Client: How does a small protein grip a surface where greasy side chains, exposed backbone and charged groups lie side by side? The target is a phosphatidylglycerol/phosphatidylinositol transfer protein from Agaricales: MKFAATSAVFFSLAGLVASATIAKRNCPQAARFGGLSAFPVTVSPGDFNTQSITVSVNLNCPIEQFGIVPQFLDYTIEVPEASNNGHEQPIVLARRTFNFVPGTIQPTDEFTTQVPHAPFFAGAPYNIVLNMVYPINGTDGSSVLVEGGVSFPITIDA

The starting minibinder is: QLLDEDAFELVLERDGKTIKFLVYPRDLTIEEAKNNPAIVERRRRRLERRWDPLLELAERAAS

Structure prediction before any mutation:
Amino acid sequence: MKFAATSAVFFSLAGLVASATIAKRNCPQAARFGGLSAFPVTVSPGDFNTQSITVSVNLNCPIEQFGIVPQFLDYTIEVPEASNNGHEQPIVLARRTFNFVPGTIQPTDEFTTQVPHAPFFAGAPYNIVLNMVYPINGTDGSSVLVEGGVSFPITIDA
Amino acid sequence: QLLDEDAFELVLERDGKTIKFLVYPRDLTIEEAKNNPAIVERRRRRLERRWDPLLELAERAAS
């Protein structure tokens, strides 16, 4: 029996049971694209015991206050753009679809994966980055897609 | 709905079809992102890799 694997599933369910969460109608702009987090915050790629990471995003603020219902959720590891001048290649963690069920309390996307073996630089700053895509109506009646995102800092022991 | 002044436009084209995006920067100001062609090109390439599902989404939303 794998308590560690089922712990992530139980975490999702148990966390929602304590749902005395204050209404998200007072969401700050920093929460516009969700509350991204990960555990553990330090990972060692290439070590089978320490290369796994669970990534979670709370989508209540985007959905309930900002009118954002994302369709695609793409997760990468990147060096912050301000520190990297845009040249460092992102490393894919997951490419997911999101299917919002109306009425869901604290809508969340969560998954566990292994950080891929990649040329990480020792001491470099890394983020988990979520990019999301959703449609809006264009000013001329056409459809326009929007890409928004959030970042969460992690440490890579390379 | 997000405000246009917080994003920049990016247009993808393939096989005579067009998808228009508004892209919000994460760790940069809009001006920094718009003036860094490597960031814009990386965003374009990421989106282009998902052309088929993105086109389907854009067409469904327009109907």

Consultant: It has to cover the greasy parts while finding partners for the polar groups it buries. This binder lays its second strand along target residues 144 to 147 and its second helix across the neighboring sheet. The structures and binding effects here are computed, not measured, and may be mistaken. Each candidate is compared with the parent sequence, the best design so far.

Client: True or false: A38S would boost affinity.

Consultant: False; predicted affinity stays about level. Binder Ala38, in the second helix, rests on target Gly86, while serine only grazes nearby His87. That contact seems to count for little.

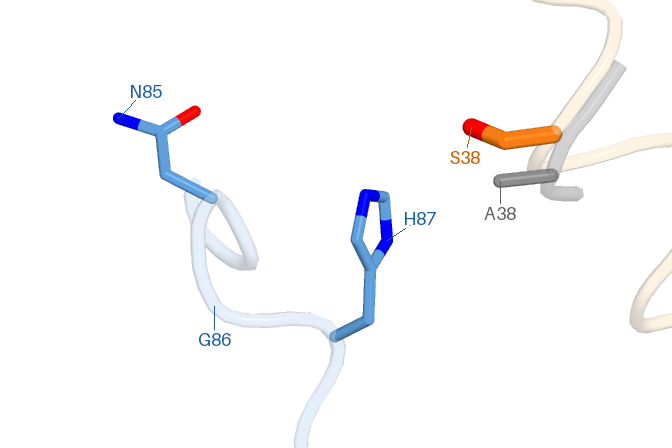
A38S near target Asn85, Gly86 and His87, with the old side chain gray, the new one orange and target residues blue. Here and below, any dashes link polar atoms that lie close in one sampled model; the discussion ignores those that don't recur across predictions.

Client: I'm curious whether I39K holds the target more firmly.

Consultant: No, about as firmly, in the model. Isoleucine and lysine at this helix position both lie against target Glu81. The added positive charge makes no salt bridge, and binder Arg26 loses its own to that glutamate.

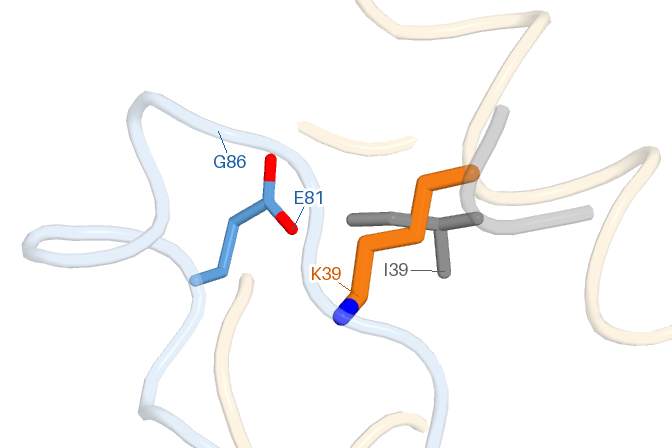
I39K with target Glu81 and Gly86.

Client: Is binding better after I19Y/F21Y/L22T/A58S, or not?

Consultant: Not. It's predicted to be far worse. In the parent sequence, strand residues Ile19 and Phe21 and helix residue Ala58 cover target Leu145, while Leu22 meets target Val144. Adding four hydroxyls around a greasy patch is plausibly costly, but the candidate has no reliable placement to confirm that.

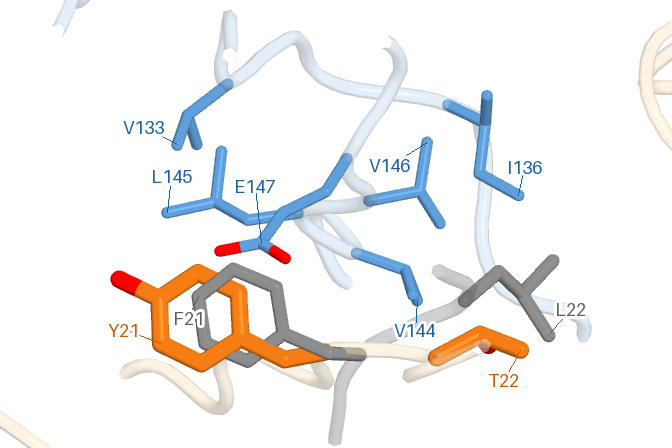
F21Y and L22T near target Val133, Val144 and Leu145.

Client: True or false: D6E/D27L/I39L/A61R would raise affinity.

Consultant: False; computed affinity drops sharply, and the binding arrangement becomes uncertain. In the binder's loops, Asp6 has no lasting contact and Asp27 only skims the target. In its helix, Ile39 meets target Glu81 and Ala61 meets target Pro135. Arginine might crowd that proline, but no substitution can be singled out.

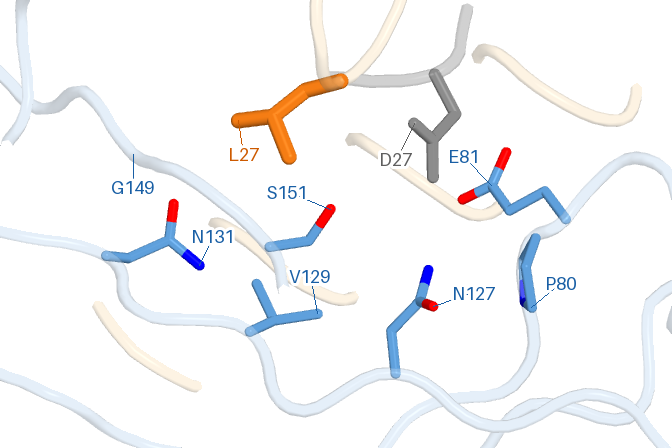
D27L near target Pro80, Glu81, Asn127 and Ser151.

Client: Does R26Q give a firmer hold?

Consultant: No, the predicted hold is much the same. Binder loop residue Arg26 forms salt bridges with target Glu78 and Glu81. Glutamine gives those up, keeps a hydrogen bond to target Asn131, and adds others to Ser151 and the Leu130 backbone, which may compensate.

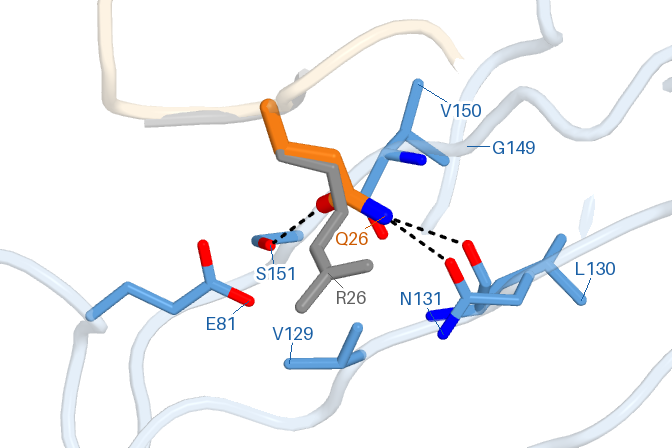
R26Q with target Glu81, Leu130, Asn131 and Ser151.

Client: Is binding better after L2G?

Consultant: Not better; essentially unchanged in the model. Leu2, in the binder's opening loop, leans on target Arg32. Glycine loses that contact, which appears dispensable.

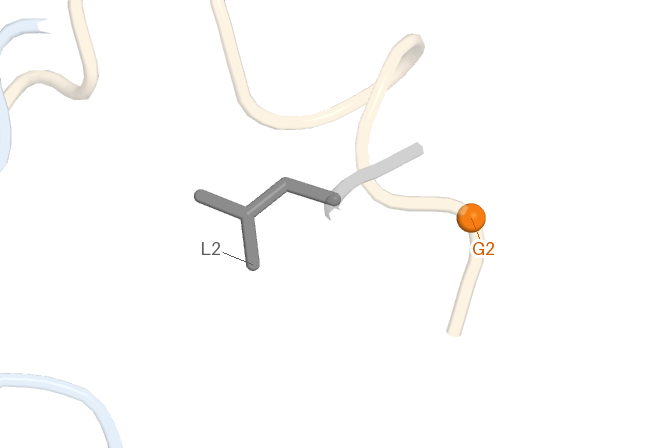
L2G, with the old binder laid onto the new pose and no target residue close enough to draw.

Client: True or false: R46M would boost affinity.

Consultant: False; expected affinity stays roughly level. Arg46, on the binder's helix, pairs with target Glu78 and hydrogen-bonds to Asn131. Methionine settles against target Pro90 instead, apparently an even trade of polar for greasy contact.

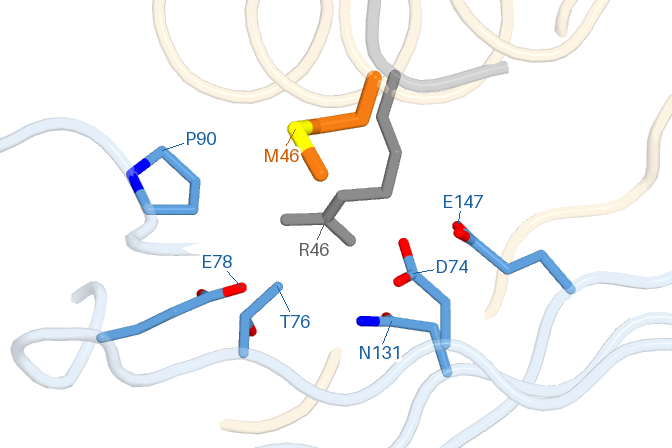
R46M with target Glu78, Pro90 and Asn131.

Client: I'd appreciate your insight on whether R50N binds the target more firmly.

Consultant: Yes, more firmly, by prediction. Binder helix residue Arg50 forms a salt bridge with target Asp74. Asparagine hydrogen-bonds to both Asp74 and Arg95 of the target and lies against its Phe72. An amide can donate and accept hydrogen bonds, so it probably suits this pair of opposite charges better than another positive group. This candidate becomes the parent sequence.

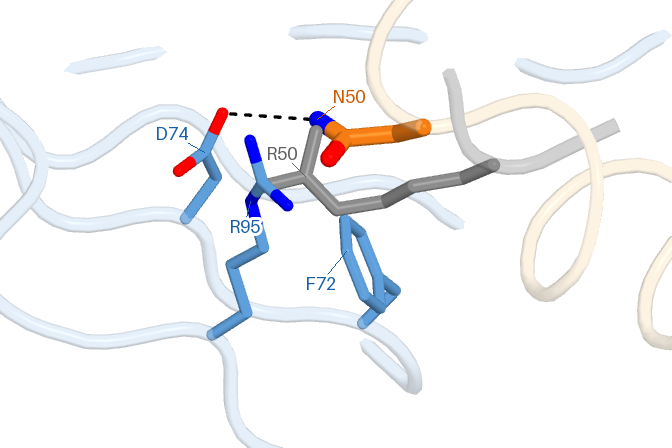
R50N with target Phe72, Asp74 and Arg95.

Client: Is binding better after K20L/R43H/N50Q/L57F, or not?

Consultant: Not. It's modelled as much worse. On the binder's strand, Leu20 keeps its backbone bond but loses lysine's contact with target Val144. On the helix, His43 replaces a salt bridge to target Glu81 with hydrogen bonds, and Gln50 keeps target Asp74 but loses Arg95 and Phe72. Phe57 touches more target residues than leucine, so extra contact is no guarantee. The blame can't be divided.

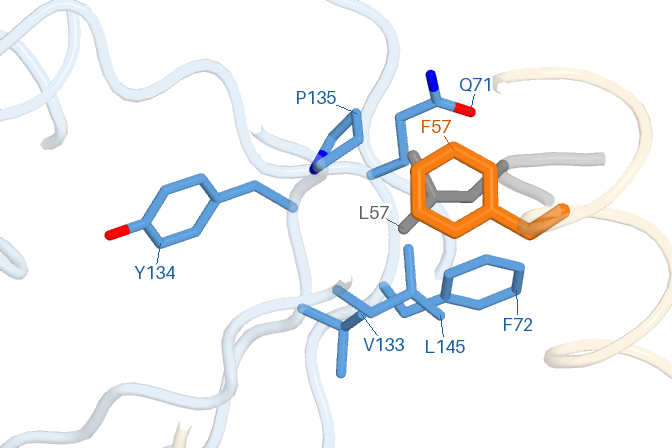
L57F with target Gln71, Phe72, Tyr134, Pro135 and Leu145.

Client: True or false: L47F/R49K/P53A/R60T would increase affinity.

Consultant: False; predicted affinity goes down. All four lie in the binder's second helix. Phe47 gains contact with target Glu147, and Ala53 still meets target Phe72. However, Lys49 loses arginine's salt bridge to target Asp74, and Thr60 loses a hydrogen bond to target Gln71. Those polar losses may outweigh the gain.

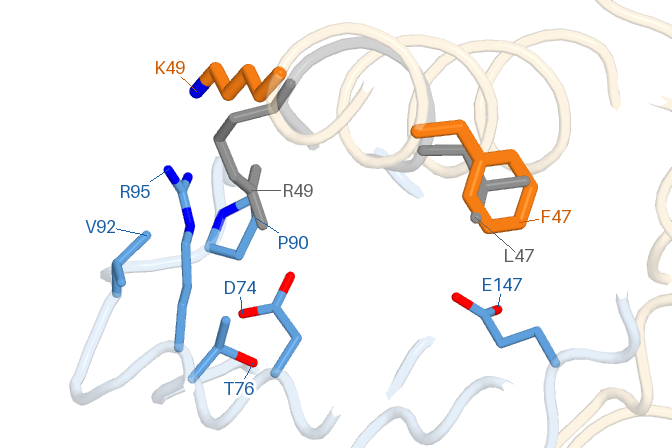
R49K and L47F near target Asp74, Arg95 and Glu147.

Client: I'm curious whether Y24L tightens the grip.

Consultant: No, the computed grip is about equal. Binder loop residue Tyr24 hydrogen-bonds to target Arg32 and covers Phe33 and Val146. Leucine loses the Arg32 bond but keeps both greasy contacts and the backbone bond to target Glu147, so the ring seems optional.

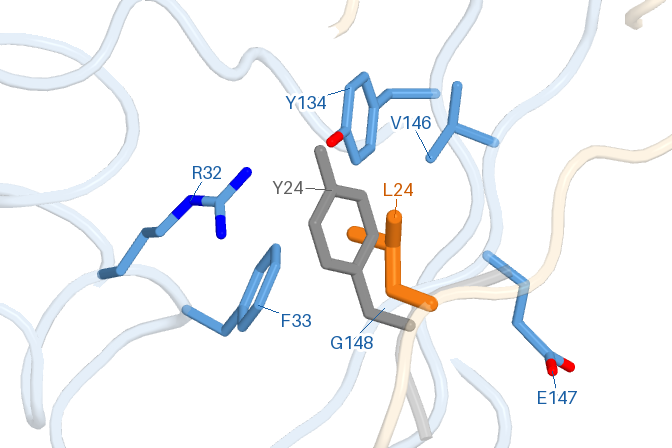
Y24L with target Arg32, Phe33, Val146 and Glu147.

Client: Is binding better after P53V?

Consultant: Not better; predicted to be about unchanged. Valine, like proline, offers target Phe72 a small nonpolar surface from the binder's helix, although neighboring binder Leu54 loses contact with that ring.

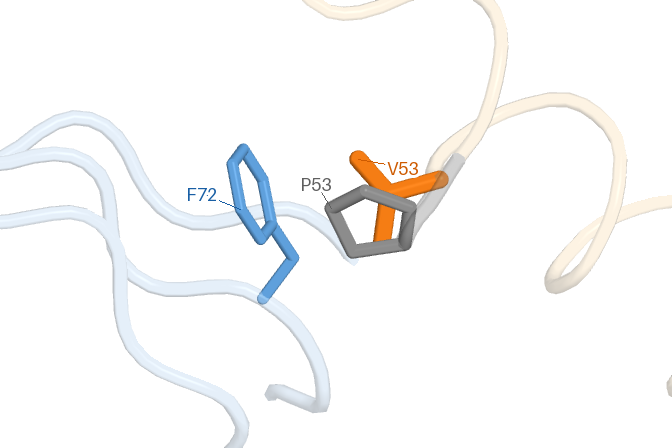
P53V beside target Phe72.

Client: True or false: L3F/F21L/R49W/L54M would boost affinity.

Consultant: False; modelled affinity falls steeply. In the binder, loop residue Phe3 loses leucine's contact with target Arg32, and helix residue Trp49 cannot keep the salt bridge to target Asp74. Strand residue Leu21 still reaches target Leu145, but helix residue Met54 does not, and binder Ile19 also loses it. Thinner cover over Leu145 is one possible cause.

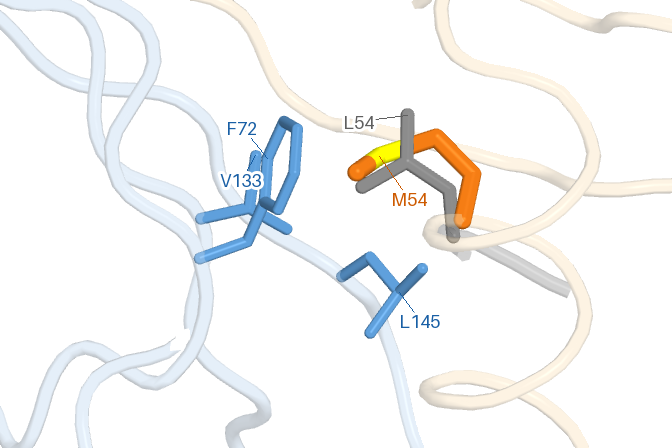
L54M with target Phe72, Val133 and Leu145.

Client: Does N50Y leave the target bound more firmly?

Consultant: No, less firmly, the prediction says. From the binder's helix, tyrosine lies against target Phe72, Asp74 and Arg95, but hydrogen-bonds only to Asp74. Like arginine and glutamine here, it misses asparagine's bond to Arg95, which suggests that a short amide's reach matters more than bulk.

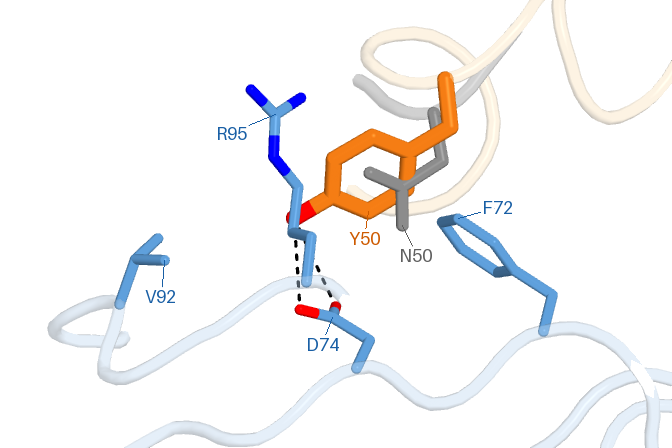
N50Y with target Phe72, Asp74 and Arg95.

Client: Is binding better after F21N/L22Y/R49L/A61S, or not?

Consultant: Not. It's expected to be far worse. On the binder's strand, polar Asn21 hardly reaches target Leu145, which phenylalanine covers, while Tyr22 keeps the backbone pairing and adds target Val146. On the helix, Leu49 loses the salt bridge to target Asp74, and Ser61 stays on target Pro135. Positions 21 and 49 are suspects, though neither is isolated.

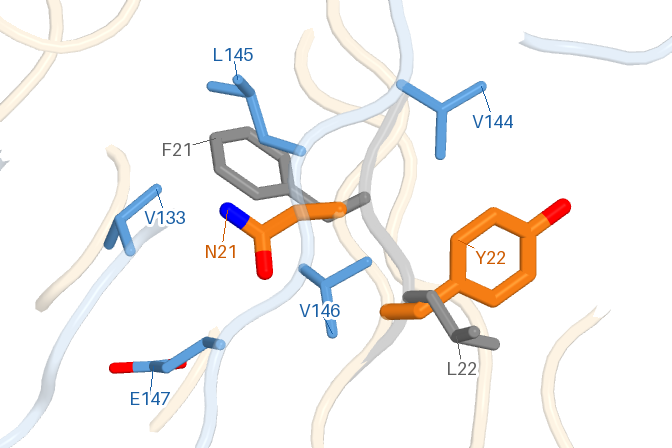
L22Y and F21N near target Val144, Leu145, Val146 and Glu147.

Client: True or false: F21M/Y24D/R46K/L57K would raise affinity.

Consultant: False; predicted affinity plunges, leaving no dependable pose. In the parent sequence, Phe21 and Leu57 cover target Leu145, Tyr24 covers target Phe33, and Arg46 pairs with target Glu147. Charges at binder positions 24 and 57 would face greasy surfaces, a plausible but unproven explanation.

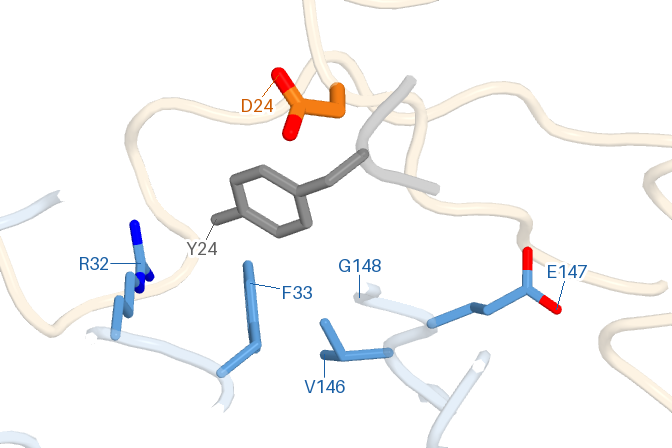
Y24D near target Arg32, Phe33 and Val146, with the candidate laid onto the earlier design's pose.

Client: I'm curious whether R26Y holds the target more firmly.

Consultant: No, about as firmly, as computed. In this binder loop, tyrosine turns the salt bridge with target Glu78 into a hydrogen bond and stays against target Val129 and Gly149. As with glutamine, the positive charge seems unnecessary.

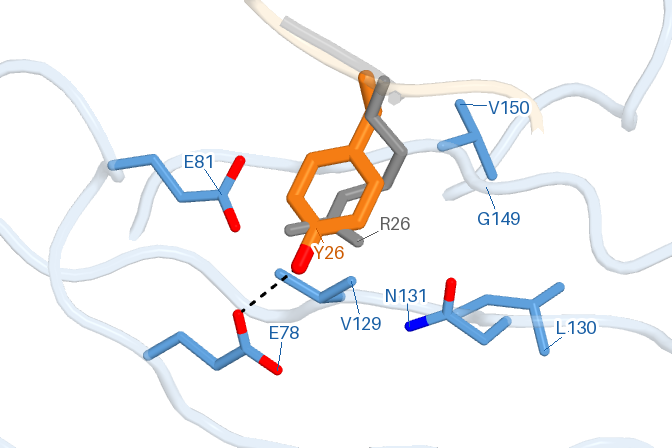
R26Y with target Glu78, Val129 and Gly149.

Client: Is binding better after Q1S/V23I/N36D/L57I, or not?

Consultant: Better, yes, in the prediction, and all four substitutions carry forward. Binder loop positions 1 and 36 have no lasting target contact before or after, and strand position 23 still only brushes target Glu147. Helix residue Ile57 keeps target Gln71 and Pro135 but gives up Val133 and Leu145. Binder Leu28 regains target Ala82, while Arg46 loses its hydrogen bond to target Asn131. These contacts don't explain the gain, and no single substitution can take credit.

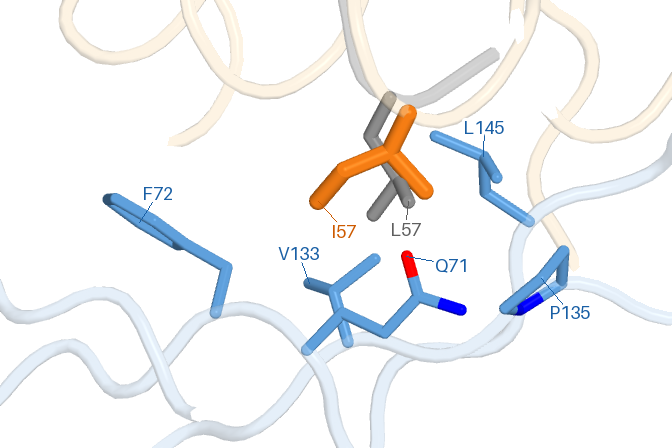
L57I with target Gln71, Val133, Pro135 and Leu145.

Client: Which design comes out best overall?

Consultant: The one carrying Q1S/V23I/N36D/R50N/L57I. It is predicted to bind far better than the starting design, with a confidently modelled interface. Its sequence is: SLLDEDAFELVLERDGKTIKFLIYPRDLTIEEAKNDPAIVERRRRRLERNWDPLLEIAERAAS

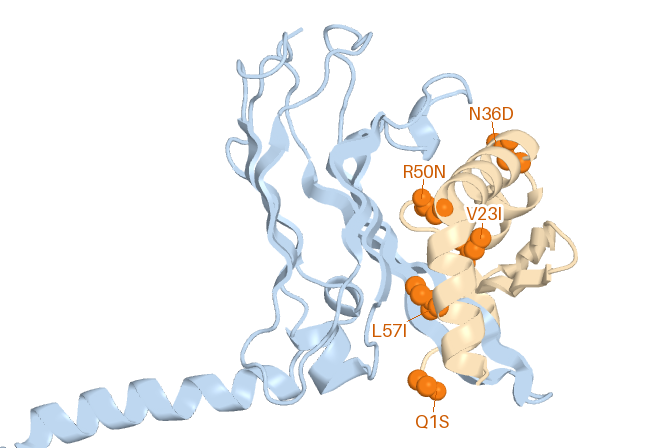
The final complex, with the target pale blue, the binder pale orange and side chains that differ from the start as orange spheres.

Client: So what does this target want from a binder?

Consultant: The predictions favor a strand whose backbone, at binder positions 20, 22 and 24, pairs with target Leu145 and Glu147. Around it they favor nonpolar side chains: binder Ile19, Phe21, Leu54 and Ala58 over target Leu145, Leu22 on target Val144, and Ile57 and Ala61 on target Pro135. Binder position 24 accepts tyrosine or leucine against target Phe33, and position 53 accepts proline or valine against target Phe72.

The clearest single preference is asparagine at binder position 50, linking target Asp74 and Arg95; arginine and tyrosine both do worse. Binder positions 26 and 46 can each lose their charge with little predicted effect, and the substitutions at 2, 38 and 39 alone change little.

The predictions argue against putting polar or charged groups on the greasy patches, and for caution in replacing binder Phe21 or Arg49. Every candidate that alters either residue fares worse, though always with other substitutions alongside.